# Nanobody variants against a Micromonospora deaminase-reductase domain protein

The target is a bacterial bifunctional deaminase-reductase C-terminal domain-containing protein from Micromonospora.

Target sequence: MRKLVYYIATTLDGFIAGPDGADPTGPGGFWPVPDDYLHHLVSEYPETLPGPARQAFGITDQGSRFDTVLEGRHSYEVGLKAGVTDAYPHLRHLVFSRTLGSSPDPAVEVIGQDPIATVRELKRHDGKDVWVIGGGALAGALYPEIDQLIIKLAPLTIGAGIPLFGRDAVFTPRTWRLTDHTVLDSGALFLTYTRTQTGNEPA

Starting nanobody, numbered sequentially along the chain: QVQLVESGGALVQPGGSLRLSCAASGFTVKTQNMRWYRQAPGKEREWVAGMFVFFGSTSYEDSVKGRFTISRDDARNTVYLQMNSLKPEDTAVYYCNVADSGAYWGQGTQVTVSS

Backbone model:
């Protein structure tokens, strides 16, 4: 069965972006992207790099983890502002927005309806796993359906910003089992947490 | 070890052009978001231009947009800032930067625009 995987970078203090929500790794940003981190992305997560980066890094590996990427409107706008209407032409690319209207790219599907229902339908079919790229609001809306977290933990604190599941997340404690980790010399960690079985949850 | 060396700063007349270079060693510029900053006397260092490798794009501070161009030469591991239509307010020490671990800076190169 396909898993819904939230694969995202966070600060040590639990933020995925600064307060304005802009891409923190872009020009003028504050989030470091060291060489060993990039090498690890290329070797282990090649399909998660956008098309221009894949070209710049000479990546031909199609990747084995994901065939579908889900993102919210704000996350999608990062690529749009750079003139890239489909950053993931090698994946099925779904953008959740009630306000975007028609897709700016015929290869990108704009979904104006319930993200939970969409994900449940995706999980009924065979395929590789489904990547939630972000932002926090979409990940928060999909919280009940997330099967795995892959956290790219940066050795950075920023004190304020967009929390991992967005500003409007509902208090819903859940436990996760650490199923994989990688420690890079730069101090970045890749942490895989898998949702634990909940057979004894209180009513 | 990471090292950045800026060069090409000079005295130029208003409306003139200048190309700055940033030679990098200890890492590969091709895979990094390389940036230019400047610092005028008595002012804070400000961002000028940057490369966004993930999306294959460049970005510029509003006052230099259309006049300045960031580029790179992968074979020489060097980043450039082409500055056209220079104005007196462009007078500053120019620095290149990589936001790698440790946030490395060069020592800067002086650009002076005066009539």
């Amino acid at each position: 069965m396909r898993k819904l995987v939230y694969y995202i970078a966070t600060t040590l203090d639990g933020f995925i972006a600064g307060p304005d929500g802009a891409d923190p790794t872009g020009p003028g940003g504050f989030w470091p992207v060291p060489d060993d981190y990039l090498h690890h992305l290329v070797s282990e997560y090649p399909e998660t790099l956008p098309g221009p980066a894949r070209q710049a890094f000479g990546i031909t590996d199609q990747g084995s983890r994901f065939d579908t990427v889900l993102e919210g409107r704000h996350s999608y706008e990062v690529g749009l502002k750079a003139g890239v209407t489909d950053a993931y032409p090698h994946l099925r690319h779904l953008v959740f927005s009630r306000t975007l209207g028609s897709s700016p790219d015929p290869a990108v599907e704009v979904i104006g309806q319930d993200p939970i229902a969409t994900v449940r339908e995706l999980k009924r079919h065979d395929g590789k796993d489904v990547w939630v790229i972000g932002g926090g609001a979409l990940a928060g809306a999909l919280y009940p359906e997330i099967d795995q977290l892959i956290i790219k933990l940066a050795p950075l604190t920023i004190g304020a910003g967009i929390p991992l599941f967005g500003r409007d997340a509902v208090f819903t404690p859940r436990t996760w089992r650490l199923t994989d980790h990688t420690v890079l010399d730069s101090g970045a960690l890749f942490l895989t947490y898998t949702r634990t079985q909940t057979g004894n949850e209180p009513a | 070890q990471v090292q950045l060396v800026e060069s090409g700063g000079a005295l130029v007349q208003p409306g003139g052009s200048l190309r700055l270079s940033c030679a990098a060693s200890g890492f590969t510029v091709k895979t990094q978001n390389m940036r230019w900053y400047r610092q005028a006397p008595g002012k804070e260092r400000e961002w000028v231009a940057g490369m966004f490798v993930f999306f294959g794009s460049t970005s510029y501070e509003d006052s230099v947009k259309g006049r300045f161009t960031i580029s790179r030469d992968d074979a020489r591991n060097t980043v450039y800032l082409q500055m056209n239509s220079l104005k007196p307010e462009d007078t500053a020490v120019y620095y290149c930067n990589v936001a790698d671990s440790g946030a490395y800076w060069g020592q800067g190169t002086q650009v002076t625009v005066s009539s």

All structures and outcomes here are computed predictions, with no binding measurements behind them.

## The CDR2 aromatics

Q: Binder Gly50 grazes target Pro27, while binder Phe54 lies against target Leu38, Leu49, Pro50, Ala53 and Phe57 and shares a backbone hydrogen bond with Ala53. What do p.Gly50Gln and p.Phe54Tyr do together?

A: The variant is predicted to bind worse, so the starting design remains the incumbent, the best so far. No reliable pose emerges. Glutamine may crowd the interface, or tyrosine's hydroxyl may suit the nonpolar patch poorly; their effects cannot be separated.

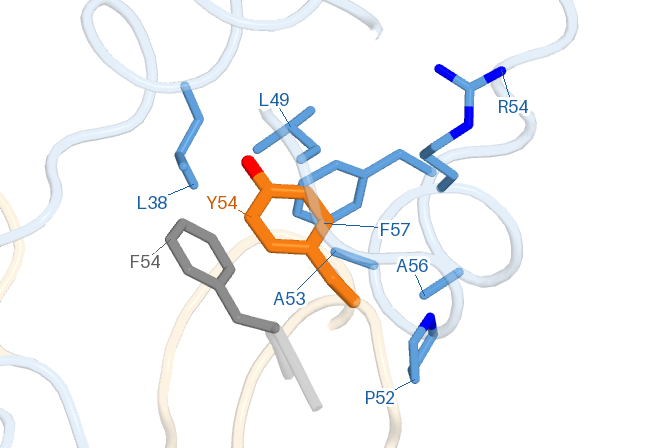
The p.Phe54Tyr replacement overlaid on the incumbent's pose, with the old side chain gray, the new one orange and target residues, including Leu38, Leu49, Ala53 and Phe57, blue. In every panel, a dashed line is a polar contact in that particular model; the description keeps to bonds found in a majority of the models.

Q: Binder Phe52 rests on target Asp23, Gly26 and Pro27. How does p.Phe52Val fare?

A: Predicted binding is weaker. The binder's placement becomes uncertain, perhaps because valine cannot cover this target loop as a flat ring does.

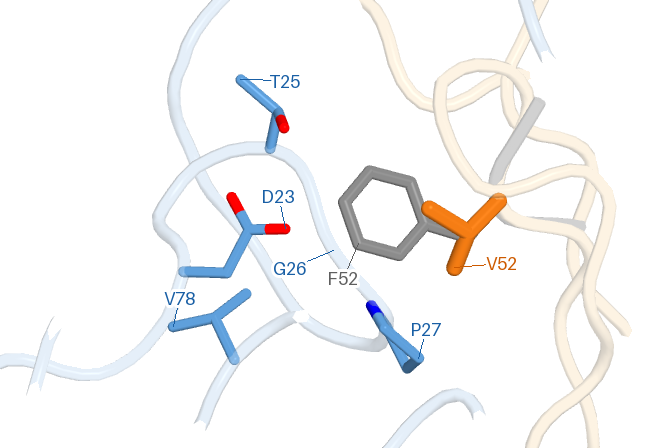
The p.Phe52Val replacement beside target Asp23, Gly26 and Pro27.

Q: Binder Phe55 nestles among target Pro50, Val78, Gly79, Ala82, Val84 and Ala87. What follows from p.Phe55Arg?

A: The replacement is predicted to be damaging. The complex has no dependable geometry, plausibly because this hydrophobic pocket offers little to offset burying a charge.

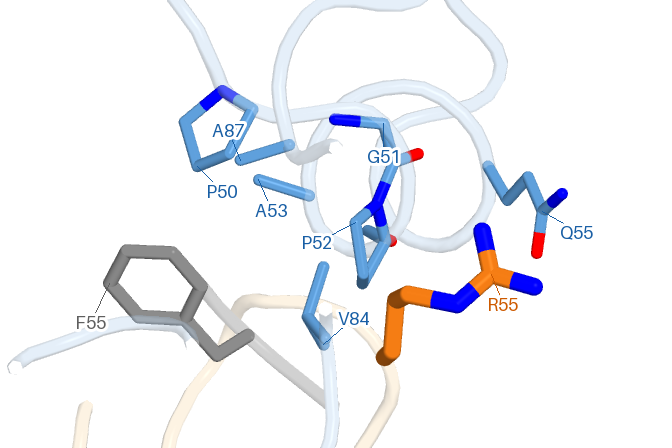
The p.Phe55Arg replacement overlaid on the incumbent's pose, near target Pro50, Val84 and Ala87.

Q: What about p.Phe55Val, in the same pocket?

A: This variant is predicted to bind worse than the incumbent, and it finds no convincing pose. Valine is nonpolar but probably too short to fill the space.

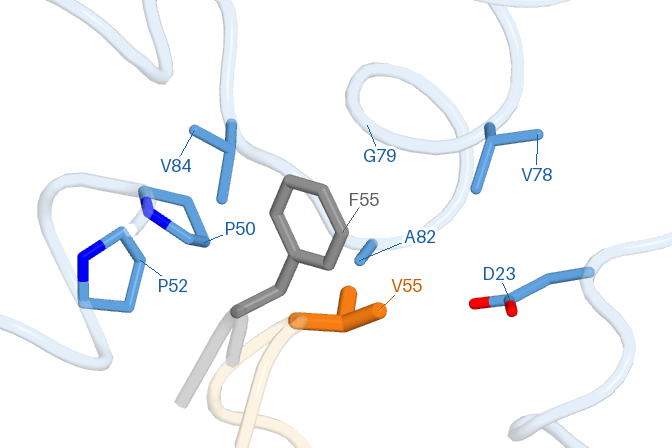
The p.Phe55Val replacement with target Pro50, Val78, Ala82 and Val84.

## Polar positions in CDR1 and CDR2

Q: Binder Lys30 leans on target Ala56. What is the effect of p.Lys30Phe?

A: The modelled interface deteriorates. There are no trustworthy contacts to explain why, though a rigid ring may fit less easily than flexible lysine.

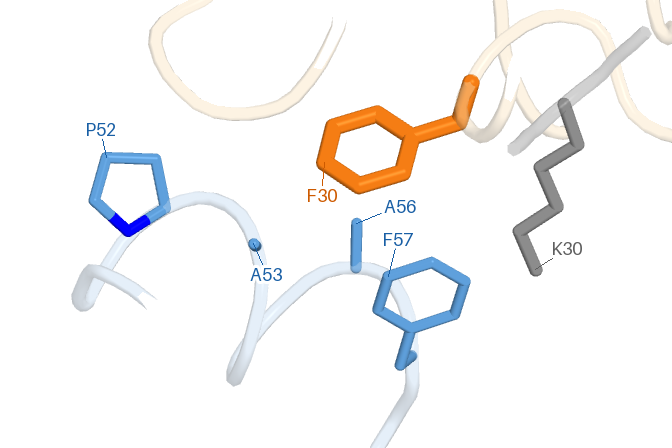
The p.Lys30Phe replacement near target Ala53, Ala56 and Phe57.

Q: Binder Asn33 hydrogen-bonds to the backbone of target Thr25. How does p.Asn33Gln compare?

A: It is predicted to be harmful, and the pose is left unresolved. Glutamine keeps the amide, but its extra methylene may push that group out of hydrogen-bonding position.

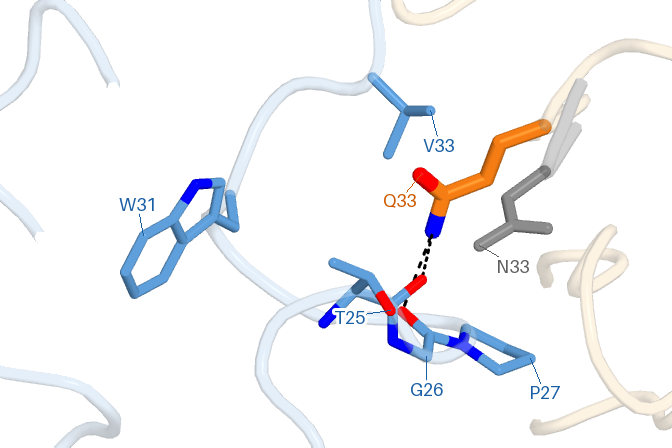
The p.Asn33Gln replacement beside target Thr25, Gly26 and Trp31.

Q: Binder Ser57 touches target Ala82. What happens with p.Ser57Gly?

A: The replacement is predicted to be tolerated, with little change, and is not carried forward. Glycine makes no lasting target contact. Binder Arg35 shifts its hydrogen bond from the backbone of target Gly29 to that of Thr25, and binder Phe52 leaves target Asp23. The serine side chain seems to contribute little.

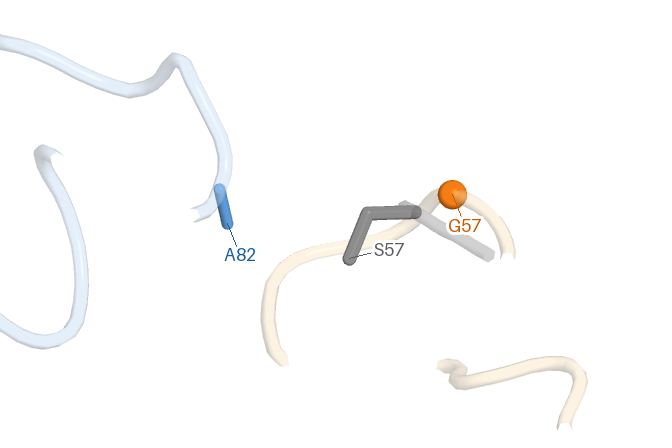
The p.Ser57Gly replacement next to target Ala82.

## CDR3 and the other binding loops

Q: Binder Asp100, in CDR3, sits against target Pro34, and binder Phe55 occupies the pocket around target Val84. What comes of combining p.Phe55Arg and p.Asp100Phe?

A: Predicted binding is weaker, with no well-defined pose. The arginine was unfavorable alone and could account for this, so the variant says little about phenylalanine at binder position 100.

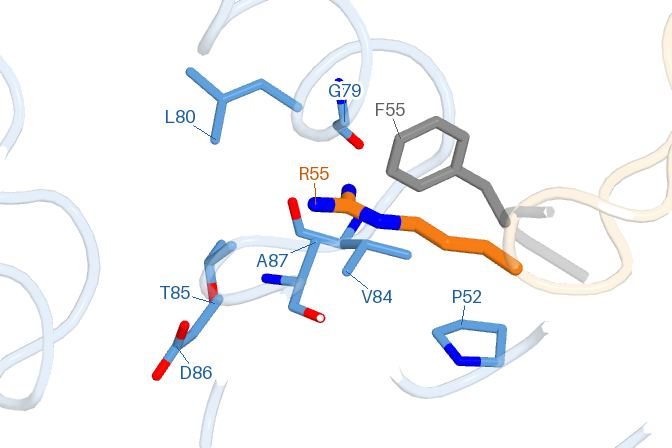
The p.Phe55Arg replacement from this pair, overlaid on the incumbent's pose near target Gly79, Val84 and Ala87.

Q: Binder Gln32 hydrogen-bonds to target Asp35, next to where binder Asp100 meets target Pro34. How do p.Gln32Gly and p.Asp100Glu fare together?

A: The pair is predicted to be damaging, and its contacts cannot be assigned reliably. Glycine removes a hydrogen-bonding side chain, while glutamate keeps a negative charge near target Asp35. Either could contribute.

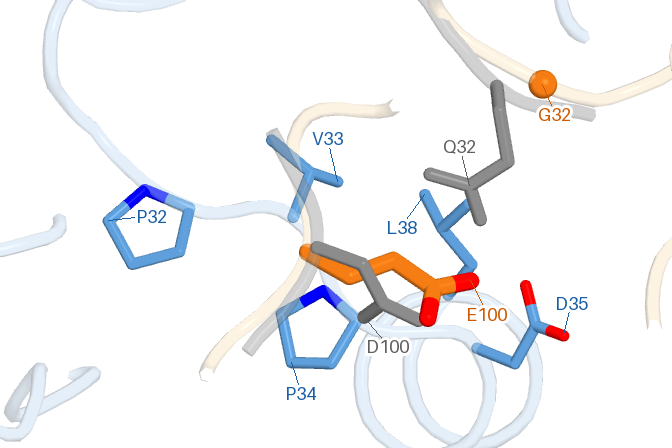
The p.Gln32Gly and p.Asp100Glu replacements with target Val33, Pro34 and Asp35.

Q: Binder Ala99 shares a backbone hydrogen bond with target Val33. What does p.Ala99Leu do?

A: Predicted binding is far stronger, and this variant becomes the incumbent. Leucine keeps the bond and reaches target Phe30, while binder Asp100 gains hydrogen bonds to the backbones of target Val33 and Asp35. Binder Arg35 switches from target Gly29 to Thr25, and binder Phe52 loses target Asp23. The added nonpolar contact probably helps seat CDR3 along the target loop.

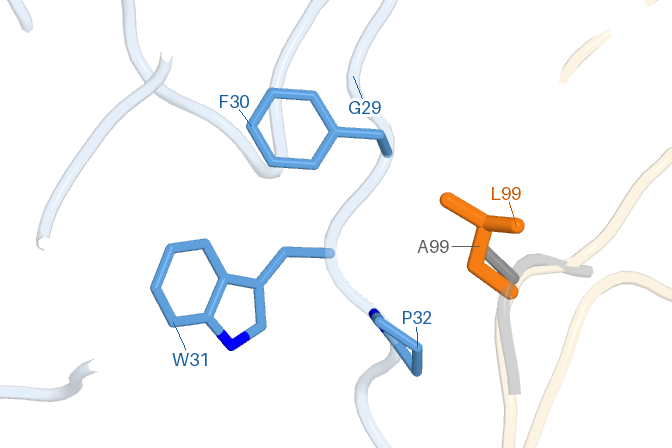
The p.Ala99Leu replacement beside target Phe30, Trp31 and Pro32.

Q: Binder Gly26, in CDR1, only brushes target Asp35. With binder Leu99 in place, what is the effect of p.Gly26Val?

A: The modelled interface deteriorates, so the incumbent stays. Valine finds no stable partner on the target. Binder Gln32 gains a hydrogen bond to target Asp35, but binder Leu99 and Asp100 lose their backbone bonds to target Val33. Glycine may permit a CDR1 shape that indirectly supports CDR3.

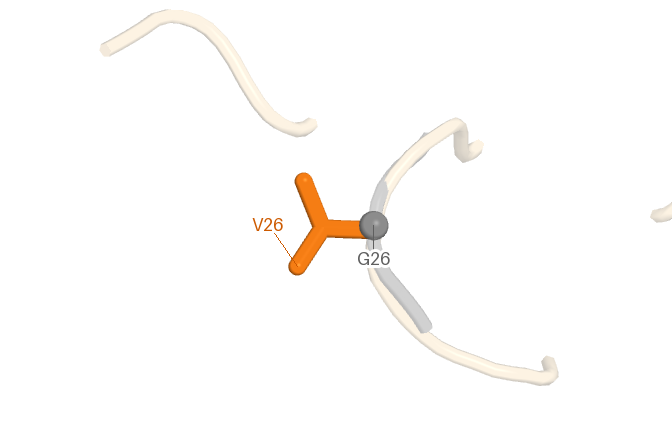
The p.Gly26Val replacement, with no target residue near enough to draw.

## The pocket around target Val84

Q: Binder Phe55 still contacts target Pro50, Val78, Gly79, Ala82, Val84 and Ala87. How does p.Phe55Met compare?

A: It is predicted to be harmless, about level with the incumbent, and is not kept. Methionine retains these contacts except Val78, and binder Leu99 picks up target Trp31. A long, uncharged side chain can apparently stand in for the ring.

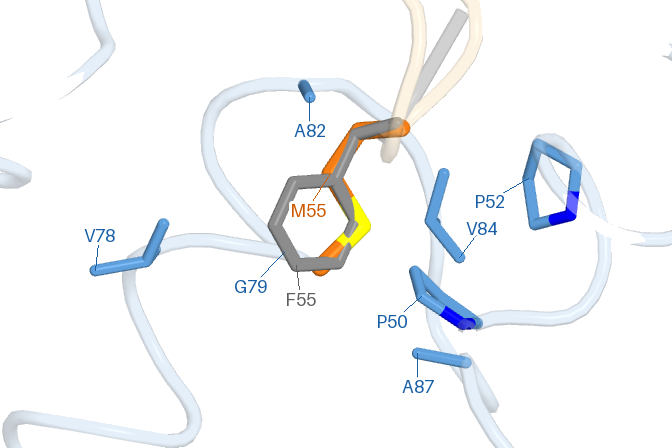
The p.Phe55Met replacement among target Pro50, Val78, Ala82 and Val84.

Q: And p.Phe55Tyr, starting from those same phenylalanine contacts?

A: Predicted binding is essentially unchanged, so phenylalanine stays. Tyrosine keeps the pocket contacts except target Ala87. Binder Gln32 bonds to target Asp35, binder Arg35 gains packing and a hydrogen bond with target Pro27, and binder Val53 loses target Phe57. The pocket seems to accept various large, mostly nonpolar side chains.

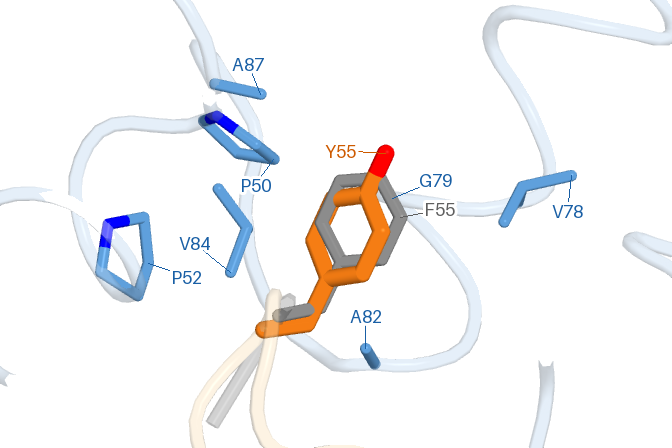
The p.Phe55Tyr replacement among target Pro50, Val78, Val84 and Ala87.

## The helices bearing target Asp35 and Phe57

Q: Binder Asp100 hydrogen-bonds to the backbones of target Val33 and Asp35, close to the latter's carboxylate. What follows from p.Asp100Asn?

A: The replacement is predicted to be advantageous and joins Leu99 in the incumbent. Asparagine keeps the backbone bond to target Val33 and bonds to the side chain of target Asp35, as does binder Gln32. Binder Trp47 and Phe52 gain contacts with target Gly28 and Asp23, respectively. The likely reason is that a neutral amide removes charge repulsion and supplies a hydrogen-bond donor.

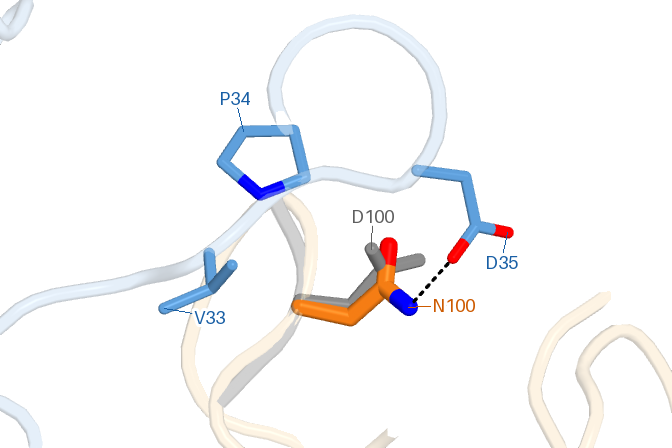
The p.Asp100Asn replacement beside target Val33, Pro34 and Asp35.

Q: Binder Thr31 in CDR1 and Val53 in CDR2 both touch target Phe57. What do p.Thr31Leu and p.Val53Leu do together?

A: The variant is predicted to bind better and becomes the incumbent. Both leucines contact target Phe57; binder Leu31 adds target Ala56, and binder Leu53 adds target Leu38 and Ala53. Binder Asn100 gains a bond to the backbone of target Asp35, while binder Trp47 loses target Gly28 and binder Phe52 loses target Asp23 and Val78. Fuller coverage of the nonpolar helical surface probably helps, but neither replacement can be credited alone.

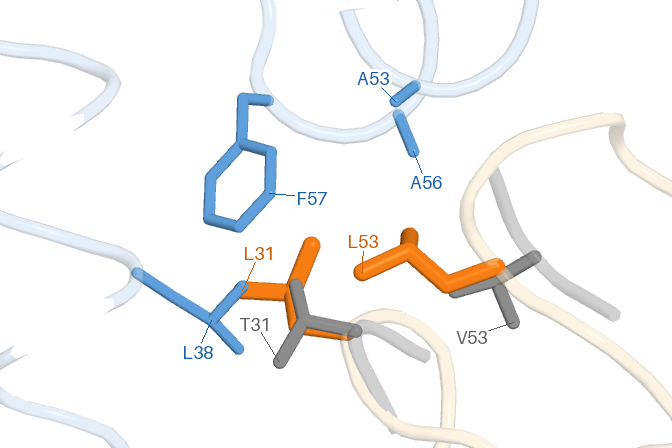
The p.Thr31Leu and p.Val53Leu replacements with target Leu38, Ala53, Ala56 and Phe57.

## The whole interface

The best design carries p.Thr31Leu, p.Val53Leu, p.Ala99Leu and p.Asp100Asn. It is predicted to bind far better than the start, with a confidently modelled interface.

Final sequence: QVQLVESGGALVQPGGSLRLSCAASGFTVKLQNMRWYRQAPGKEREWVAGMFLFFGSTSYEDSVKGRFTISRDDARNTVYLQMNSLKPEDTAVYYCNVLNSGAYWGQGTQVTVSS

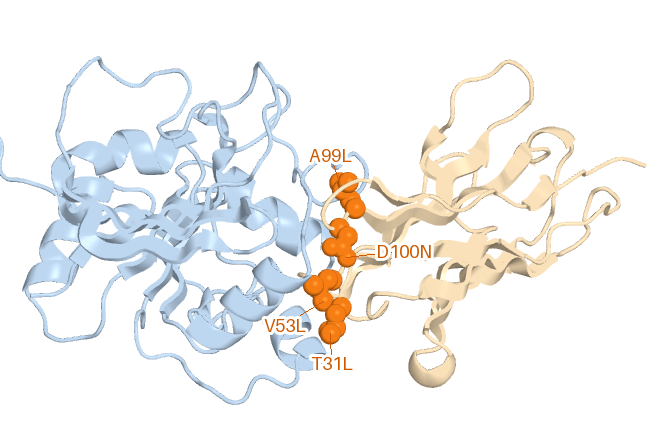
The final complex, with the target pale blue, the binder pale orange and side chains that differ from the start as orange spheres.

The predictions favor broad nonpolar coverage. Binder Leu31, Leu53 and Phe54 together cover the patch around target Leu38, Ala53 and Phe57, and the ring of binder Phe52 lies over target Gly26 and Pro27. Binder position 55 suits a large, uncharged side chain: phenylalanine, methionine or tyrosine.

In CDR3, they favor leucine at 99 against target Phe30 and Trp31, and a neutral amide at 100. Both residues pair with the backbone of target Val33. Binder Gln32 and Asn100 hydrogen-bond to target Asp35, while binder Arg35 holds the backbone of target Thr25 and Gly26.

On the binder, the predictions argue against valine at 52 or 55, arginine at 55 and a negative charge at 100. They also disfavor p.Gly26Val, p.Lys30Phe and p.Asn33Gln, so even positions with little direct contact deserve care.